Nanobody mutations against a Maricaulis Rap1a immunity protein domain-containing protein

The nanobody covers a helical surface of a Rap1a immunity protein domain-containing protein from Maricaulis, where aromatic and aliphatic side chains lie among glutamines and smaller residues.

The target sequence, possibly a single domain, is: MPAPALLASLLFVQPVTAGFSEDPAQASIWLQQACRIQQVGYSGGVPVDHTEFCTCFDRNLREASTDDVYRVFALGSQGAVREQGLIEDWESARDTAAAEAGAMAPEVQASFTTILQSSLMACMNFSFQGE

The starting nanobody is: QVQLAESGGGLVQPGGSLRLSCSASGGISSIISMGWYRQAPGKQRELVASILLWGGSITNYADSVKGRFTISRDNVEKRVYLEMNNLKPEDTAVYYCNALQLFRLYWGQGTQVTVSS

The two are predicted to dock like this:
Amino acid sequence: MPAPALLASLLFVQPVTAGFSEDPAQASIWLQQACRIQQVGYSGGVPVDHTEFCTCFDRNLREASTDDVYRVFALGSQGAVREQGLIEDWESARDTAAAEAGAMAPEVQASFTTILQSSLMACMNFSFQGE
Amino acid sequence: QVQLAESGGGLVQPGGSLRLSCSASGGISSIISMGWYRQAPGKQRELVASILLWGGSITNYADSVKGRFTISRDNVEKRVYLEMNNLKPEDTAVYYCNALQLFRLYWGQGTQVTVSS
């Protein structure tokens, strides 16, 4: 079978990804940065105070998720923190996360709640509380 | 901050029905899902039912309540209902509404459901 047909198929899939990295290491950076920002808003302090919680949460989330689910959470997290995040075009990150999540099978989407809740609850011992 | 308000608990006889309600207020625009957990004395809090607010229709149920309980949502407001039918003594617990954001869980104060003859 000639390679050109396979390449053409791959090219049609690639243009709709919006150009965000697919490297899980980058997704981890996005998630932890967004987590620290959001935790300051919830519980006070400064971002570094939330490092233990957010590292724990990221690890649990990564272990509980397939790569595509993890990427959706990472891009969604950058959309959630808007101008404070690492992705300048946070609107595209938000919209890409929503589109990719919505294209997943219903049972995968149903698992999002469980994955997020169990990952958060596993890490509550590391929560920082400012005054 | 998100605030959750629950209502609808009480005392019913076996085979009876109750409808729980929970409304979310405050910073509600980022809520991904809402649902119900329960905790009986001496037991861990367990999922009863959840509904994904994104997409509007994807639900999840504990096996012990499938076919008897129904979670639903208000299309306009961040409000969910738990319709509980054919209640059994083992359903006796404090029922907690919960709301999930990406990096935070919120809990209601709980409402007691007691199923006793």

Structures and outcomes here come from modeling rather than measurement, so every statement about binding is a prediction. Numbering runs sequentially along each chain, and residues are the nanobody's unless marked as the target's. Each mutant is built on and compared with the baseline, the best design so far.

The first mutant combines Leu102Ile and Tyr106Gln in CDR3. Leu102 rests against target Phe73, Ser77 and Leu116, while Tyr106 grazes target Tyr42. Computed binding is essentially unchanged, and neither mutation is kept. Ile102 meets target Phe57, Gly76 and Ser77, Gln106 has no stable partner, and Trp54 gains target Phe112, so gains may offset losses.

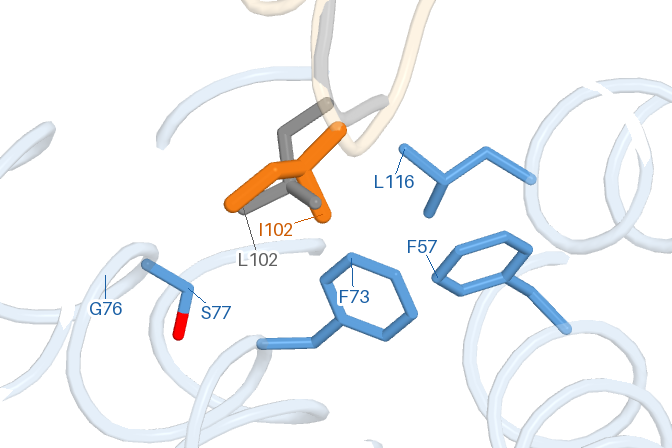
Leu102Ile near target Phe57, Phe73 and Ser77, with the old side chain gray, the new one orange and target residues blue. Dashes in these pictures mark polar contacts in a single prediction; some don't hold up in repeat predictions, and the text doesn't count them.

Leu100Gly removes a CDR3 side chain lying against target Thr113 and Leu116. This is predicted to weaken binding. Glycine makes no lasting contact, and Ser33 loses its hydrogen bond to target Thr113, suggesting that the leucine both fills space and steadies its surroundings.

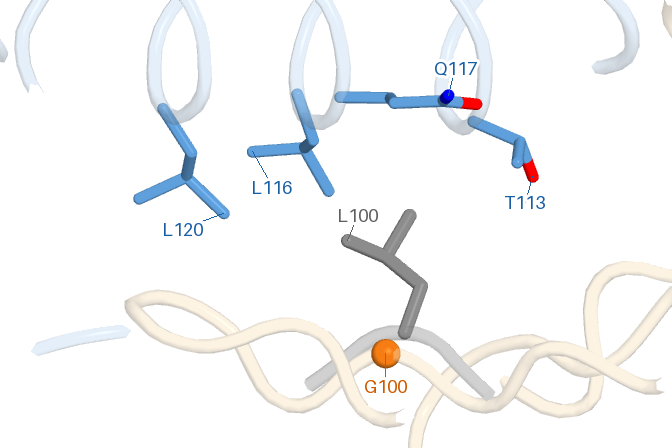
Leu100Gly beside target Thr113 and Leu116.

Leu102Asn puts a polar amide where leucine touches target Phe73, Ser77 and Leu116. Computed binding goes down. The nanobody shifts, Asn102 meets target Gln38 and Tyr42, and Ser33, Leu52 and Ile58 lose contacts. The largely nonpolar site probably compensates an amide poorly for shedding water.

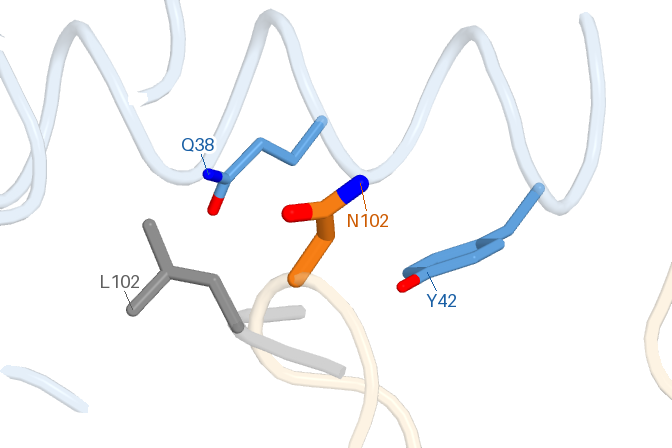
Leu102Asn with target Gln38 and Tyr42, the old binder overlaid on the new pose.

In CDR1, Ser33Tyr enlarges the residue that hydrogen-bonds to target Thr113. The mutant is predicted to bind worse. It has no reliable modeled placement, so crowding by the ring is only a possible explanation.

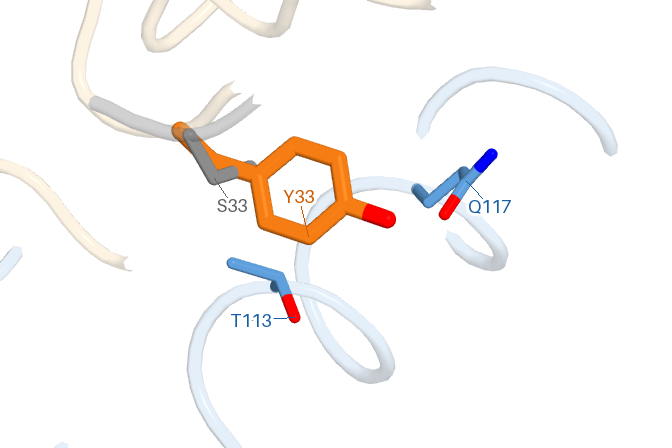
Ser33Tyr near target Thr113 and Gln117.

Arg104Gly removes the CDR3 side chain resting on target Tyr42. Computed binding falls. Glycine only brushes target Tyr42 and Leu120, so the likely cost is lost packing, perhaps with a looser loop.

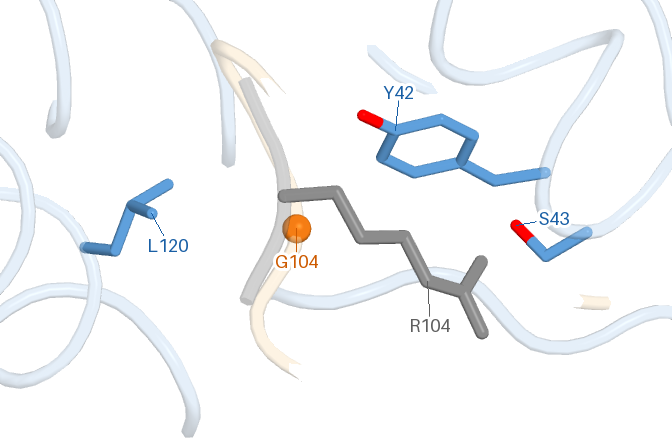
Arg104Gly beside target Tyr42 and Leu120.

Phe103Ile and Arg104Leu come together. Phe103 sits among target Leu31, Ala34, Cys35, Gln38, Phe57 and Ser77, its backbone hydrogen-bonded to target Gln39, while Arg104 lies on target Tyr42. The pair is predicted to weaken binding, and no dependable pose emerges. Isoleucine may underfill the pocket, but the two effects cannot be separated.

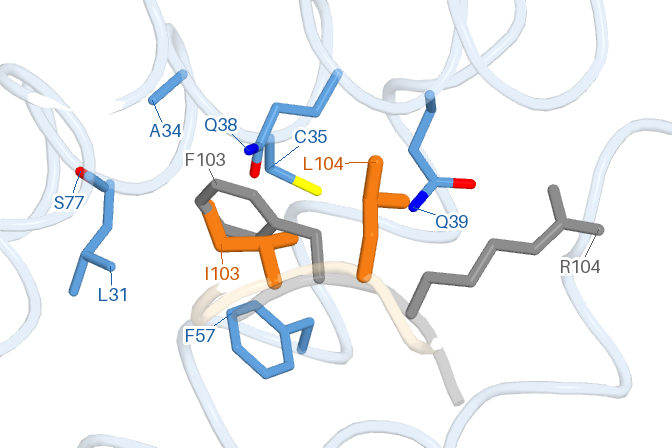
Phe103Ile and Arg104Leu with target Leu31, Cys35, Gln38 and Phe57.

Ser50Ile alters a CDR2 residue in glancing contact with target Thr113. Computed binding drops. Isoleucine's contact is just as marginal, and Gln101 loses its hydrogen bond to target Tyr42. The local contacts do not explain why.

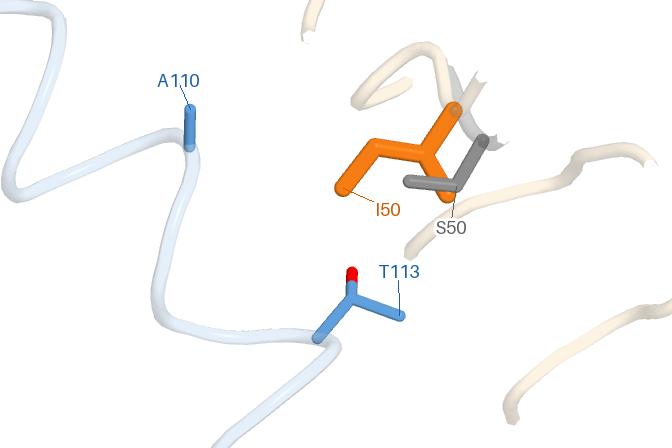
Ser50Ile near target Ala110 and Thr113.

Leu52Glu in CDR2 and Arg104Asp replace residues that touch target Gln109 and Tyr42, respectively. This mutant is predicted to bind far worse and cannot be placed with confidence. Burying carboxylates at packing sites is plausibly costly, though either mutation could dominate.

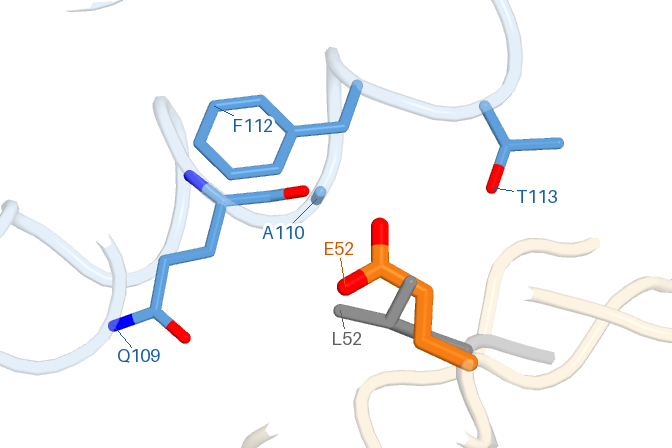
Leu52Glu beside target Gln109 and Phe112.

Ile32Val trims a CDR1 residue that grazes target Leu116, and the accompanying Gln101Gly replaces a CDR3 residue hydrogen-bonded to target Tyr42. Computed binding goes up, and both mutations enter the baseline. Val32 settles against target Leu116, Gly101 skims target Leu120, and Tyr106 takes over hydrogen bonding to target Tyr42. Smaller residues may let the loops seat more closely, but neither can be credited alone.

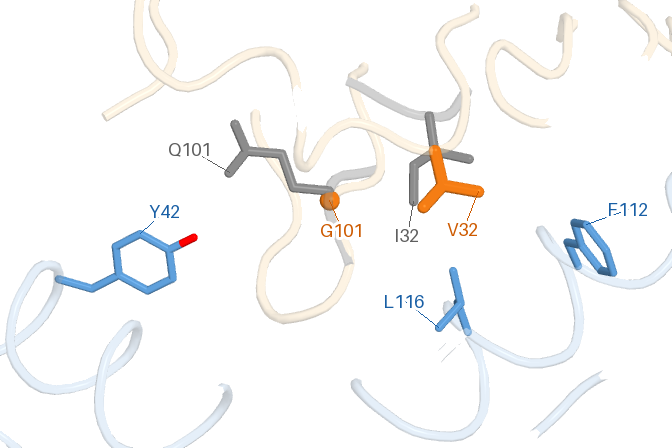
Gln101Gly and Ile32Val with target Tyr42, Phe112 and Leu116.

Gly55Val, at a CDR2 position lightly touching target Ala101, Gly102 and Gln109, is paired with Leu102Asn, which again replaces the leucine against target Phe73, Ser77 and Leu116. Computed binding goes down sharply, with no trustworthy pose. Asparagine was already unfavorable alone, and valine may add strain in CDR2.

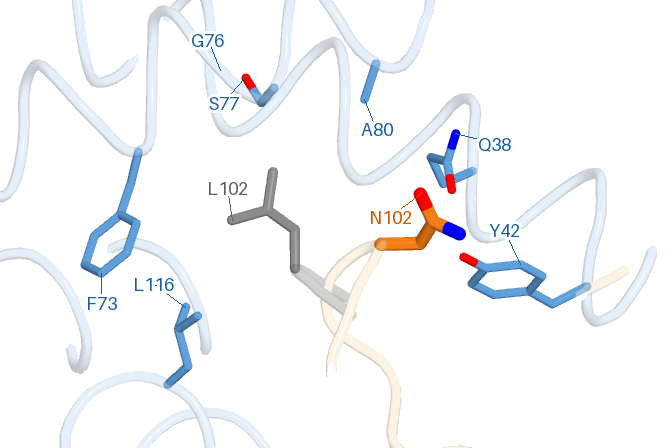
Leu102Asn overlaid on the earlier design's pose, near target Phe73, Ser77 and Leu116.

Arg104Lys exchanges the long, positive side chain on target Tyr42 for another. Predicted binding holds about level, and arginine stays. Lysine keeps the contact, suggesting that length or charge matters more than arginine's particular tip.

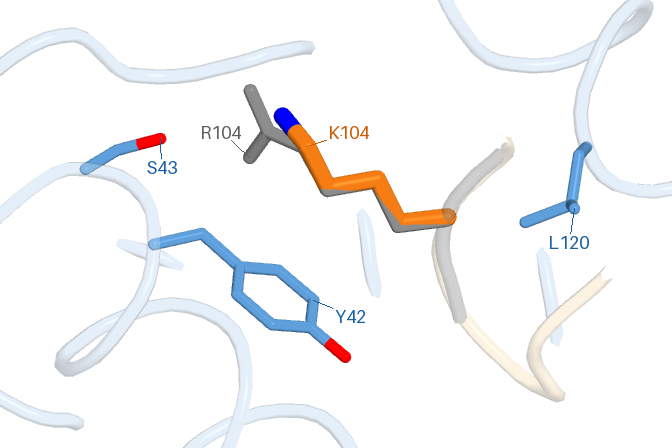
Arg104Lys beside target Tyr42 and Leu120.

Gly101Arg adds bulk where glycine skims target Leu120, while Phe103Tyr adds a hydroxyl to the ring lodged by target Leu31, Cys35 and Phe57. Together they are predicted to weaken binding greatly. Tyr103 hydrogen-bonds to the backbone of target Leu31, but the bond to target Gln39 and packing against target Ser77 disappear. Arg101 gains nothing, and Tyr106 loses its bond to target Tyr42. Either mutation might unseat CDR3.

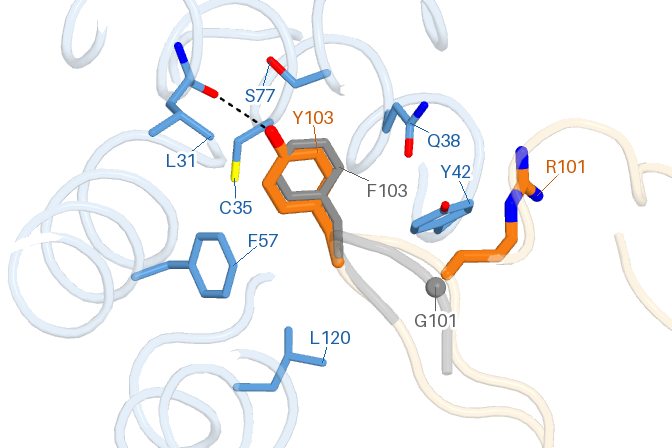
Phe103Tyr and Gly101Arg with target Leu31, Tyr42, Phe57 and Leu120.

Ser33Tyr and Tyr106Trp replace the hydrogen-bond partners of target Thr113 and Tyr42. The mutant is predicted to bind worse. Both rings touch those same residues without the bonds, and although Asn60 gains target Ala110, Leu52 and Ile58 lose contacts. Bulk seems a poor substitute for these polar interactions.

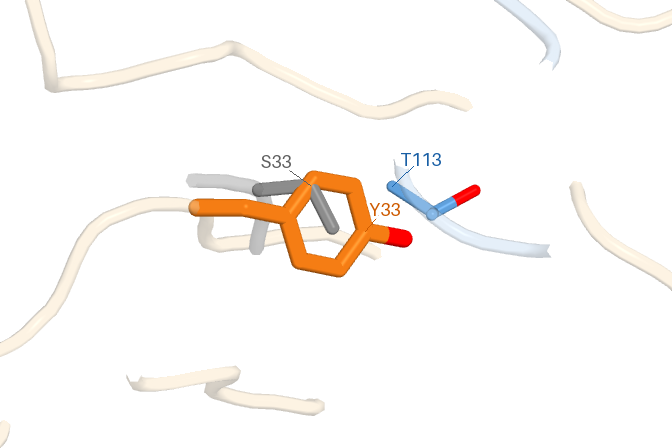
Ser33Tyr beside target Thr113.

Leu102Phe brings an aromatic ring to the site lined by target Phe73, Ser77 and Leu116. It is predicted to strengthen binding and joins the baseline. Phe102 lies against target Phe73, Gly76 and Ser77, while Trp54 in CDR2 leaves target Gly76 for target Ala97, Ala98 and Ala101. The flat ring probably suits the surface left open by glycine and redirects the tryptophan.

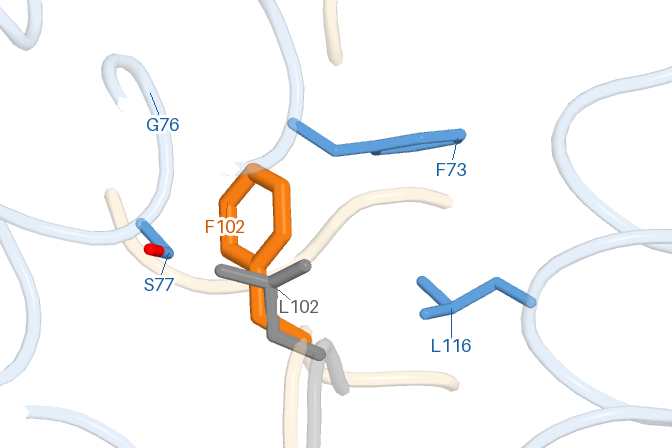
Leu102Phe with target Phe73, Gly76, Ser77 and Leu116.

Ile31Leu changes a CDR1 residue with no stable target contact, and Phe102Ile replaces the ring against target Phe73, Gly76 and Ser77. Computed binding drops steeply, so neither is kept. Leu31 remains unengaged, and Ile102 trades target Phe73 for target Phe57. Tyr106 gains packing against target Tyr42, but Trp54 loses the target alanines. Losing the ring is the likelier cause, though it is not isolated.

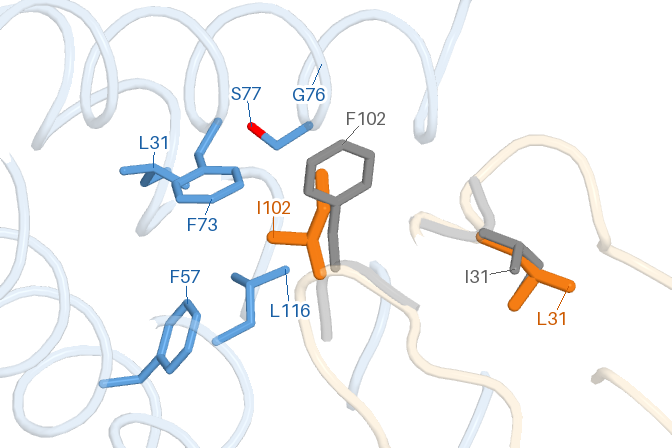
Phe102Ile and Ile31Leu with target Phe57, Phe73, Gly76 and Ser77.

The best design carries Ile32Val, Gln101Gly and Leu102Phe. It has a confidently modeled interface and is predicted to bind far better than the start.

Its sequence is: QVQLAESGGGLVQPGGSLRLSCSASGGISSIVSMGWYRQAPGKQRELVASILLWGGSITNYADSVKGRFTISRDNVEKRVYLEMNNLKPEDTAVYYCNALGFFRLYWGQGTQVTVSS

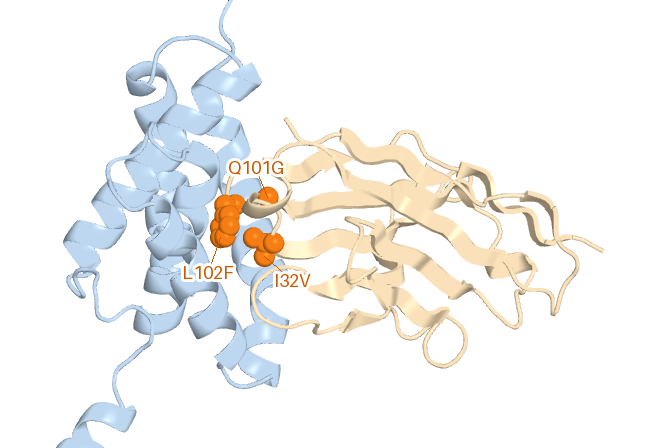
The final complex, with the target pale blue, the binder pale orange and side chains that differ from the start as orange spheres.

The predictions favor a hydrophobic CDR3: leucine at 100 against target Thr113 and Leu116, phenylalanine at 102 beside target Phe73, and phenylalanine at 103 in the pocket by target Leu31 and Phe57. Around target Tyr42, they favor arginine or lysine at 104 and a hydrogen-bonding tyrosine at 106. Valine at 32 and glycine at 101 are favored as a pair, and small serines at 33 and 50 suit the space near target Thr113. Leu52, Trp54 and Ile58 supply CDR2's modeled packing. The predictions argue against glycine at 100 or 104, asparagine at 102 and added bulk at 33 or 50. Less certainly, because they were tried only in combination, acidic residues at 52 and 104 and replacements for Phe103 are also disfavored.